Shaping a minibinder against bacterial riboflavin kinase

The target is a bacterial riboflavin kinase, the enzyme that phosphorylates riboflavin, and the sequence shown may be one domain of a larger protein. Its binding site combines a helix bearing hydrophobic side chains, the face of several strands and the loops alongside them.

Target sequence: MKIRNVVIEGRNKGEKIGFPTINLKIEDKAKNILEAGVYSGMVFWDGNSKKAGIFIRPDKEMLEAHILGFYGNLRGKTVEVEIGKKIREAINFSSDEELISQIGRDIEKITTIK

Starting binder, 73 residues: QRKYSYLELLAIMSNILELFKKVRELMEEKGASEEERREFEELAKKYGYLKSEKSVEELAEALLEMVKRFESQ

Backbone model:
Amino acid sequence: MKIRNVVIEGRNKGEKIGFPTINLKIEDKAKNILEAGVYSGMVFWDGNSKKAGIFIRPDKEMLEAHILGFYGNLRGKTVEVEIGKKIREAINFSSDEELISQIGRDIEKITTIK
Amino acid sequence: QRKYSYLELLAIMSNILELFKKVRELMEEKGASEEERREFEELAKKYGYLKSEKSVEELAEALLEMVKRFESQ
Repeated sequence: MKIRNVVIEGRNKGEKIGFPTINLKIEDKAKNILEAGVYSGMVFWDGNSKKAGIFIRPDKEMLEAHILGFYGNLRGKTVEVEIGKKIREAINFSSDEELISQIGRDIEKITTIK
Repeated sequence: QRKYSYLELLAIMSNILELFKKVRELMEEKGASEEERREFEELAKKYGYLKSEKSVEELAEALLEMVKRFESQ
């Protein structure tokens, strides 16, 4: 499934130490089709295409994505996000160690699946 | 209380992997002392032991500093 919208810059707490995330509002029509969770996928903009990690929150208000290997600012640009394979459900973590360990596995899957 | 959302933390950790690649490329291109190679290897070991947001931040910052050091020489 593909989502097309304008990138809304969210909070960027780790700007100097990490690649920014992009945020897109999920339109009501898409909310009925989409499931919360962690996905692999692709982001397309200005003739570029790159792999991405995608997170759809349980409330389905926002799609968040991190474009692998991209460092730049897409605020205000229209992008297309192709949502690919669901990697896992959204999980609440009780410890940072558990969260970080899972993120490592998520990154491995995102980079190898596509 | 966490400082970063799931995806923000994922982005930092993904960037750490890209920074390891970048530092390795710079070391190959510009040459690296034995001490610089040892520094790099110690940072690579830390990736396997990340247990907190603080440790993730520190590793990213250390790798960024290495990149800047090689690029500005």

All structures and outcomes here are computed predictions, and none has been measured.

The binder's first helix supplies much of the starting interface. Its Y6, L9, L10 and M13 gather around I103 on the target helix, while its L7 lies against target strand residues E64, A65 and H66. The binder's third helix covers target I17 and I100. Each step makes mutations in the binder and is compared with the reference, meaning the best design so far.

Step 1 makes L50E and E61L, and the design ranks lower than the start. Binder position 50 only grazes target I100 with either side chain, and L61 rests on target I17 as the glutamate did, so the leucine finds no new partner. Elsewhere, binder N15 loses its hydrogen bond to the backbone of target I17, which may contribute. The start remains the reference.

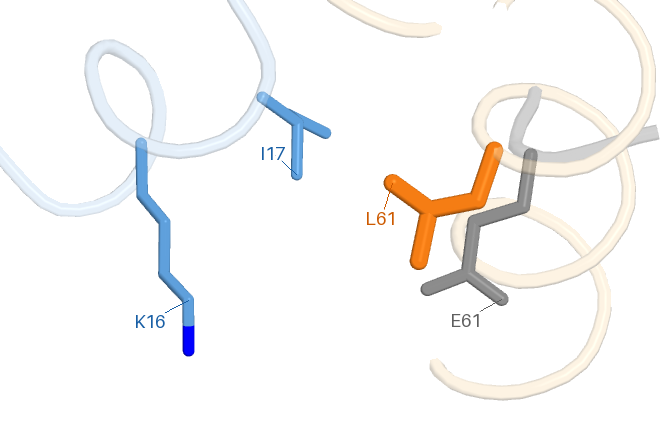
E61L beside target K16 and I17, with the old side chain in gray, the new one in orange and target residues in blue. Only one of the repeated predictions is pictured each time, with dashes for its possible hydrogen bonds; a bond that most other predictions lack is treated as absent in the text.

Step 2 pairs Y4R with M13L, and the predicted effect is negative. Binder position 4 trades contact with target K13 for a salt bridge to target E15, while L13 meets target I100 and I103 just as methionine did. Nearby, binder R2 leaves target L99 and binder K3 loses its backbone hydrogen bond to target K13. The salt bridge may not repay this disturbance of the loop, and neither mutation is kept.

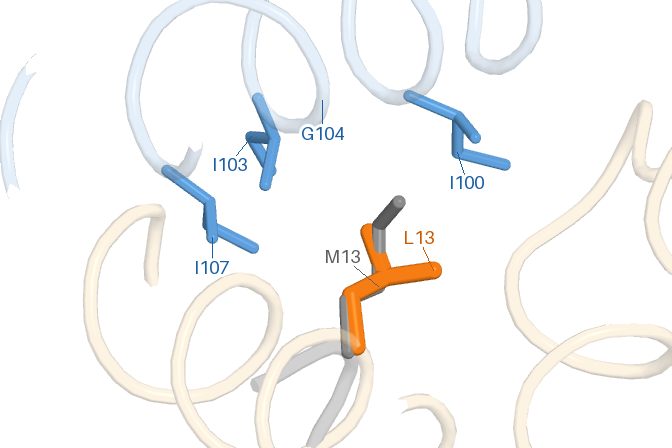
M13L among target I100, I103, G104 and I107.

With L63A and L64R, step 3 ranks higher. Binder position 63 has no lasting contact with the target in either form, and position 64 goes from lying against target I17 to merely brushing it and K16. The binder also gives up hydrogen bonds to target K13 and I17, so the contacts do not explain the gain. Both mutations are carried forward in the new reference.

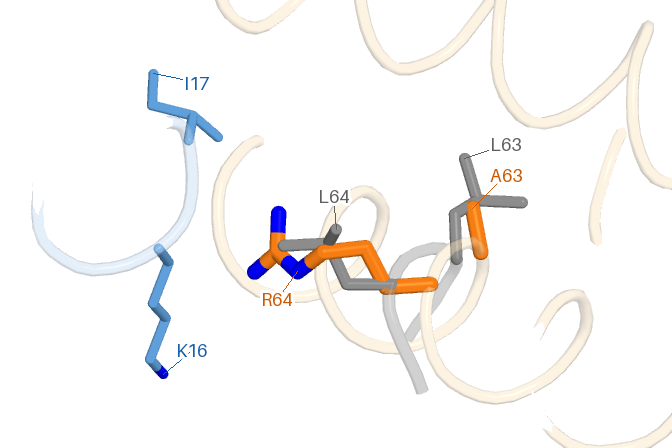
L64R and L63A with target K16 and I17.

Step 4 introduces Y6L and L9Q, and predicted binding is much weaker. In the reference, binder Y6 sets its ring against target V38, F55 and I103 and hydrogen bonds to D106, while binder L9 covers target L99, I100 and I103. Leucine lacks the tyrosine's ring and hydroxyl, and glutamine brings a polar amide to a greasy surface. Either could be costly, but the mutant cannot be placed reliably, so its contacts are unknown. The reference stands.

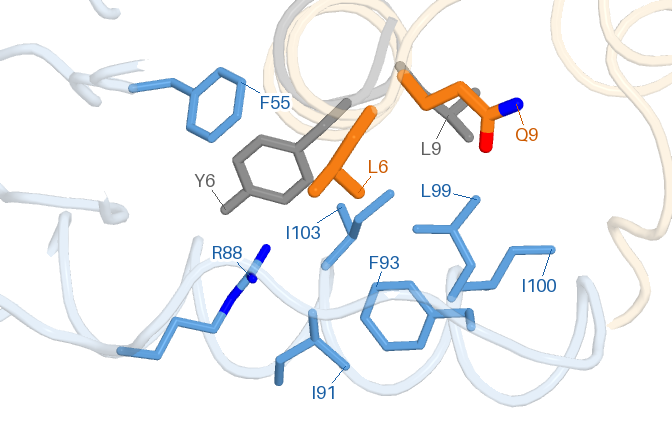
Y6L and L9Q with target residues including F55, L99, I100 and I103.

Step 5, R2N with Y4F, ranks lower and is set aside. Binder R2 forms a salt bridge with target D96 and leans on L99, whereas the short, neutral asparagine holds neither. Binder position 4 moves from the edge of target N12 onto I17. Losing the arginine is not a sufficient explanation on this evidence, since binder K3 takes over the bridge to target D96.

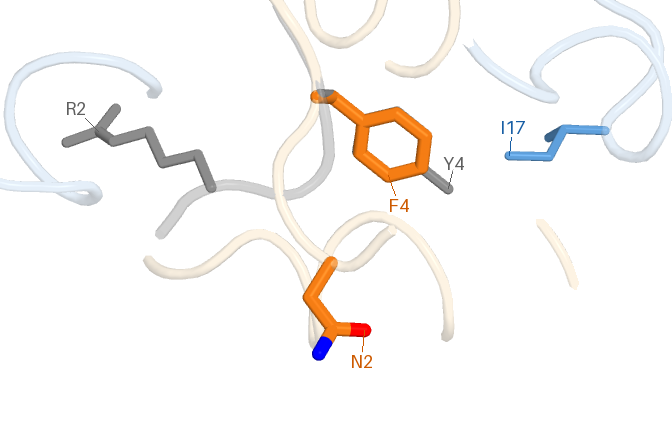
R2N and Y4F near target I17, with the old binder superposed on the new pose.

After E8Y and L9F in step 6, the design is expected to be a much weaker binder. Binder E8 hydrogen bonds to target N12, including its backbone, and the tyrosine abandons it for target I17. Binder F9 keeps the leucine's partners, target L99, I100 and I103, though a rigid ring may fit them less well. The two effects cannot be separated here, and both mutations are dropped.

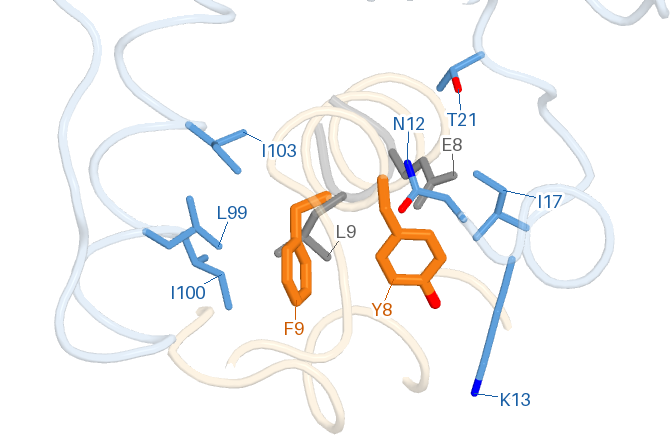
E8Y and L9F with target residues including N12, I17, L99, I100 and I103.

Step 7 makes A11P and L17F, with a strongly negative predicted effect. Binder A11 nestles against target P20 and H66 and makes a backbone hydrogen bond to Y71. Proline touches target F19 and H66 but loses that bond, and, having no amide hydrogen, it probably strains the binder's main helix too. Binder F17 loses even the leucine's faint contact with target I107. The reference is unchanged.

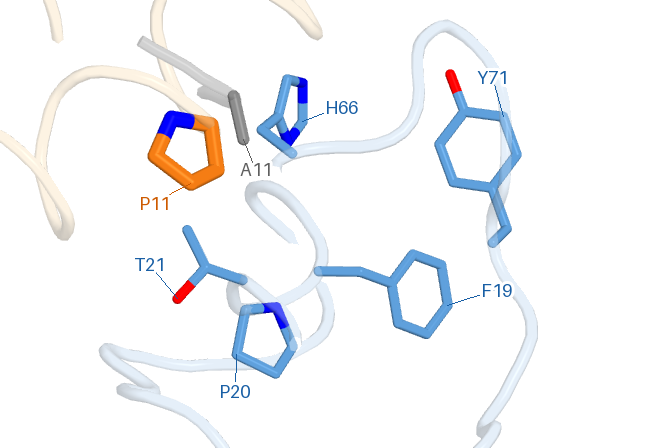
A11P facing target F19, P20, T21, H66 and Y71.

L7R and N15Y come in step 8, which ranks far lower and is discarded. Binder L7 lies on target F55, E64 and A65. Arginine gains a salt bridge with E64 but leaves A65. At binder position 15, tyrosine touches target I17 and Y71 but loses the backbone hydrogen bond to Y71. One possible reading is that pressing a charge against these strands costs more in lost hydration than a salt bridge returns.

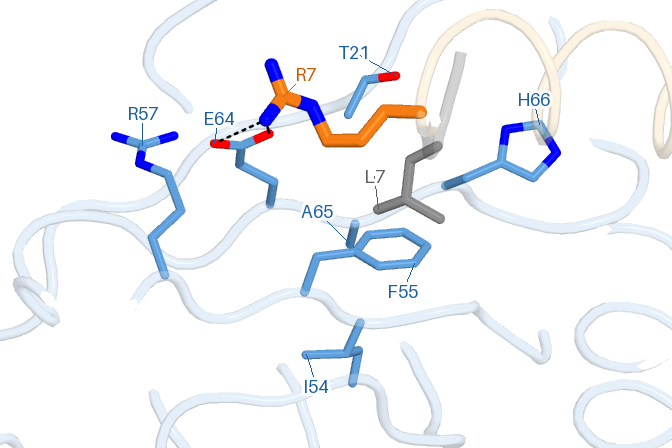
L7R with target residues including F55, E64, A65 and H66.

In step 9, A11T and R64V give weaker predicted binding, and neither is retained. Binder T11 hydrogen bonds to target H66 but gives up the alanine's contacts with target P20 and Y71. Binder V64 loses the arginine's already marginal touch on target K16 and I17. Threonine branches close to the backbone and may crowd a spot that suits alanine, despite the new bond.

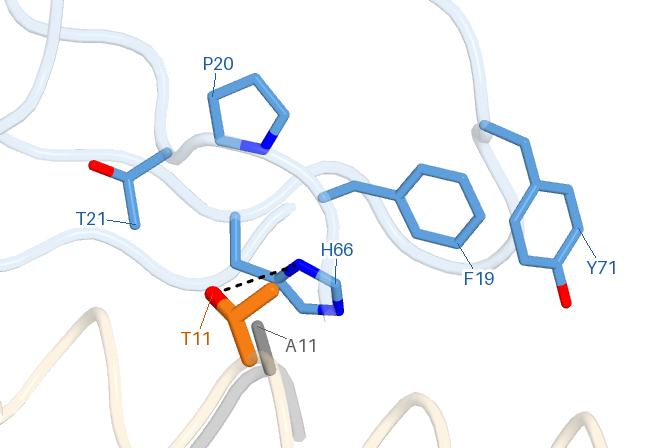
A11T beside target F19, P20, T21, H66 and Y71.

Step 10 combines K51I and E53K, and the design ranks far below the reference, which stays. Binder E53 sits near the like charge of target D96, so reversing it looks attractive, but the lysine finds no stable partner. Meanwhile binder position 51 exchanges its salt bridge with target E97 for hydrophobic contact with I100. The lost charge pair is a plausible cause, although it is not tested alone.

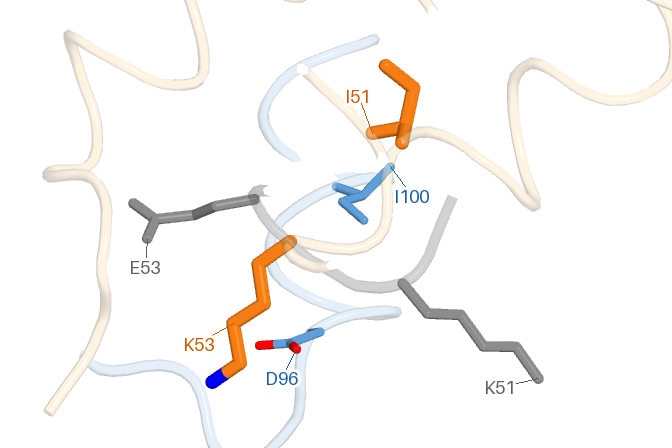
K51I and E53K near target D96 and I100, with the old binder overlaid on the new pose.

For E8I and R64S in step 11, predicted binding is about the same. Binder position 8 swaps hydrogen bonding with target N12 for nonpolar contact with P20, and binder S64 no longer reaches target K16 or I17. Unless opposing effects cancel, neither the glutamate's bonds nor the arginine's reach seems essential. With no gain, the reference is kept.

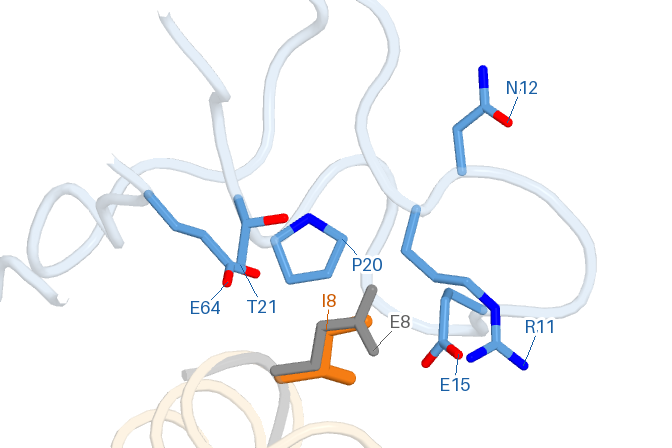
E8I with target residues including N12, P20, T21 and E64.

Step 12 brings K3Y and S14W, and it ranks about level with the reference. Binder Y3 engages target R11 and K13, where lysine had no persistent contact. Binder S14 only skims the target, whereas tryptophan spreads over target A52, L68, I107, I110 and T111. There appears to be room for a large ring, yet the added contact brings no evident benefit, and the pair is not adopted.

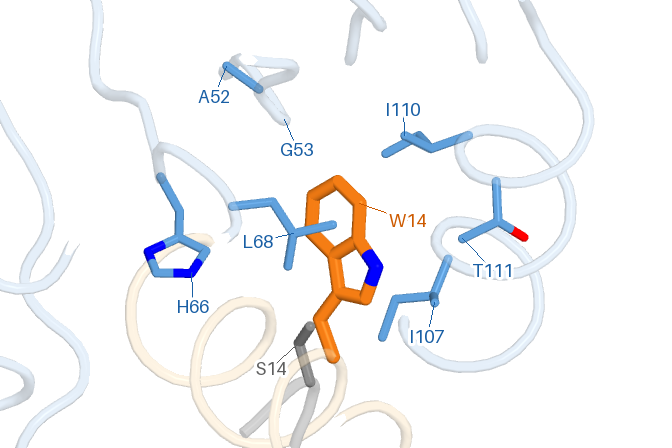
S14W with target residues including A52, L68, I107, I110 and T111.

R2N returns alongside E8L in step 13, and the predicted effect is neutral, leaving the reference in place. Binder N2 loses the salt bridge to target D96, and binder L8 leaves target N12 for P20, as isoleucine did. Both original polar contacts therefore look dispensable. In hindsight, this points toward Y4F in step 5 and L9F in step 6, though it proves neither responsible.

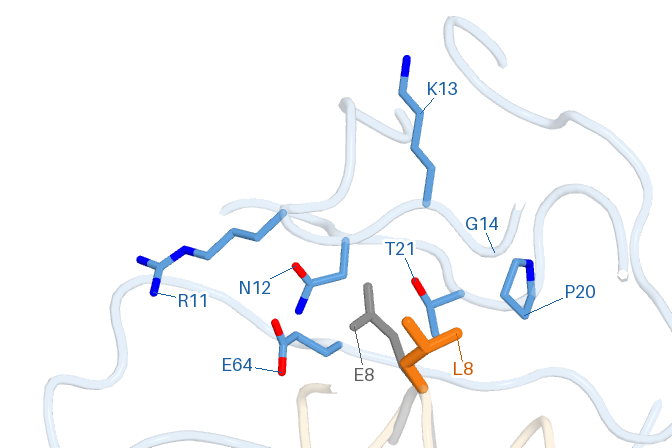
E8L with target residues including N12, K13, P20 and T21.

Step 14 makes L9N and A11V, and predicted binding is far weaker. The shorter, polar N9 of the binder stays on target I100 and I103 but loses L99. Binder V11 meets target I17, F19 and H66 while leaving P20 and Y71. Proline and threonine lose those same partners, which supports the inference that position 11 needs to be small. Neither mutation is carried on.

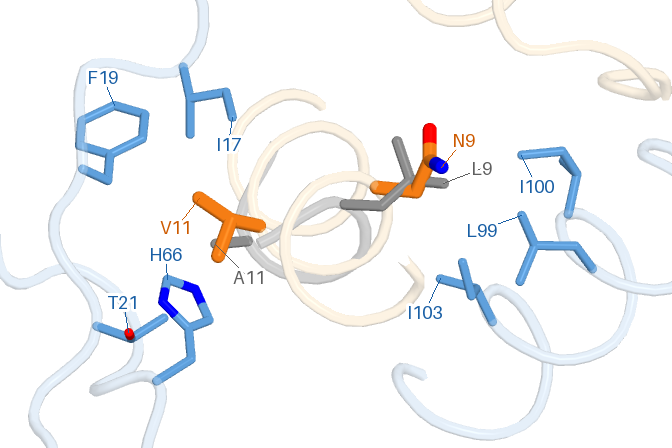
A11V and L9N with target residues including F19, H66, L99, I100 and I103.

With L7K and M13I, step 15 ranks far lower, so the reference holds. Binder K7 forms a salt bridge with target E64 and touches T21, but leaves F55 and A65. Binder I13 keeps target I103 and loses I100. The binder as a whole shifts, and its Y6 no longer contacts target V38 or hydrogen bonds to D106. As with arginine, a positive charge at position 7 seems a poor trade for nonpolar packing.

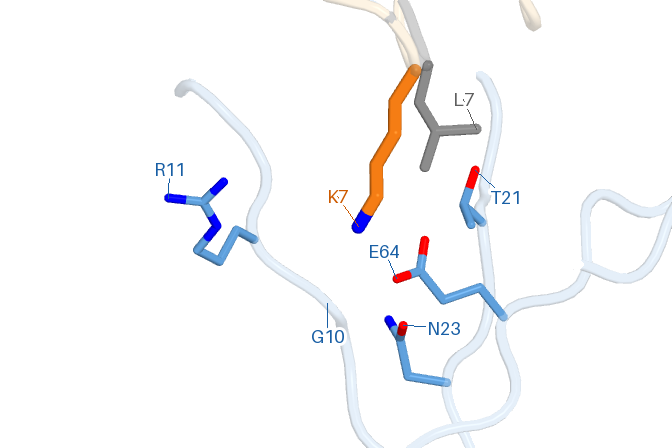
L7K near target residues including T21 and E64, with the old binder superposed on the new pose.

Step 16 introduces L7M and S55T, and the result is expected to be a stronger binder. Binder M7 retains target F55, E64 and A65 and extends to T21, G53, I54 and H66. Methionine is unbranched, flexible and uncharged, which probably lets it settle along the strands more fully than leucine. Binder position 55 stays clear of the target in both forms, so L7M is the likelier cause, though it is not isolated. Both mutations enter the reference.

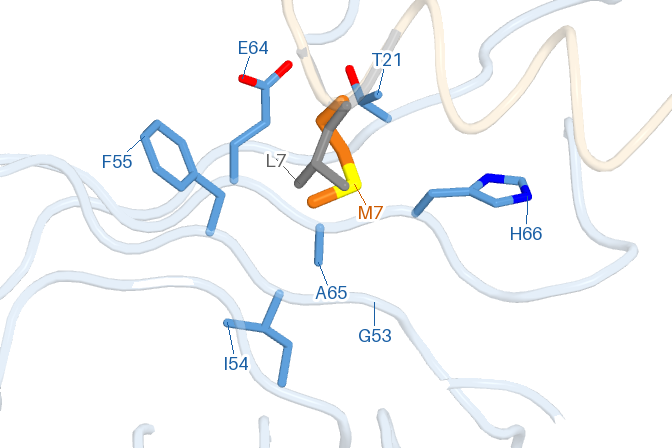
L7M against target T21, G53, I54, F55, E64, A65 and H66.

In step 17, M7Q and E61Q have a negative predicted effect. Binder Q7 hydrogen bonds to the backbone of target G53 and E64 but loses the methionine's packing against T21, I54 and F55. Binder Q61 gives up a salt bridge with target K16. Glutamine is close to methionine in length, so polarity may be the problem, although the lost bridge could also matter. The pair is not kept.

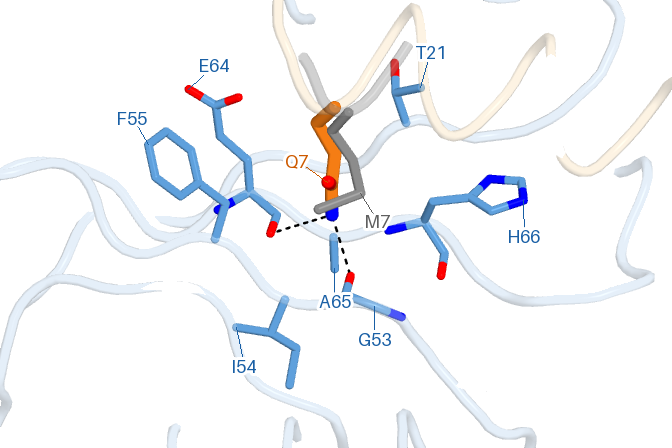
M7Q against target T21, G53, I54, F55, E64, A65 and H66.

The best design overall is that of step 16, carrying L7M, S55T, L63A and L64R. It ranks higher than the start, and its interface is predicted with confidence.

Final binder sequence: QRKYSYMELLAIMSNILELFKKVRELMEEKGASEEERREFEELAKKYGYLKSEKTVEELAEAAREMVKRFESQ

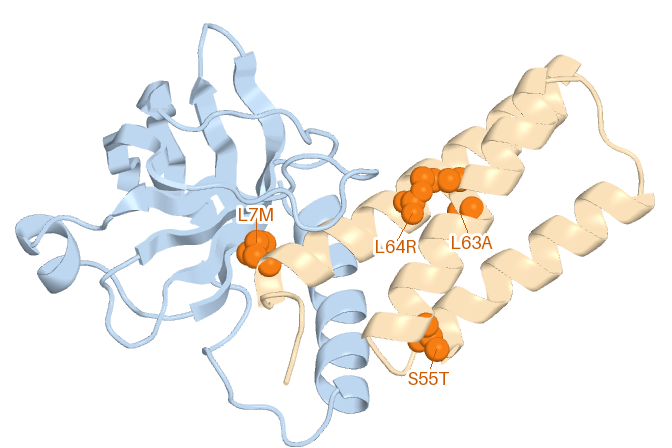
The whole final complex, with the target in pale blue, the binder in pale orange and side chains that differ from the start as orange spheres.

The predictions favor a binder whose first helix presents a closely fitted, largely nonpolar face, with the caution that every mutation was tested in a pair. On that face they favor tyrosine at position 6, spanning target V38, F55, I103 and D106, and a flexible hydrophobic side chain such as methionine at 7, lying along the strands. Leucine at 9 suits target L99, I100 and I103, supported by binder L10 and M13 on the same target helix, and a small alanine at 11 suits target P20 and H66.

At the rim, the favored design pairs binder K51 with target E97 and binder E61 with target K16, while binder positions 2, 3, 8, 14 and 64 accept at least some substitutions. The predictions argue against charged or polar residues at 7, polar or aromatic ones at 9, and proline or branched ones at 11, even where such a mutation offers a new hydrogen bond or salt bridge.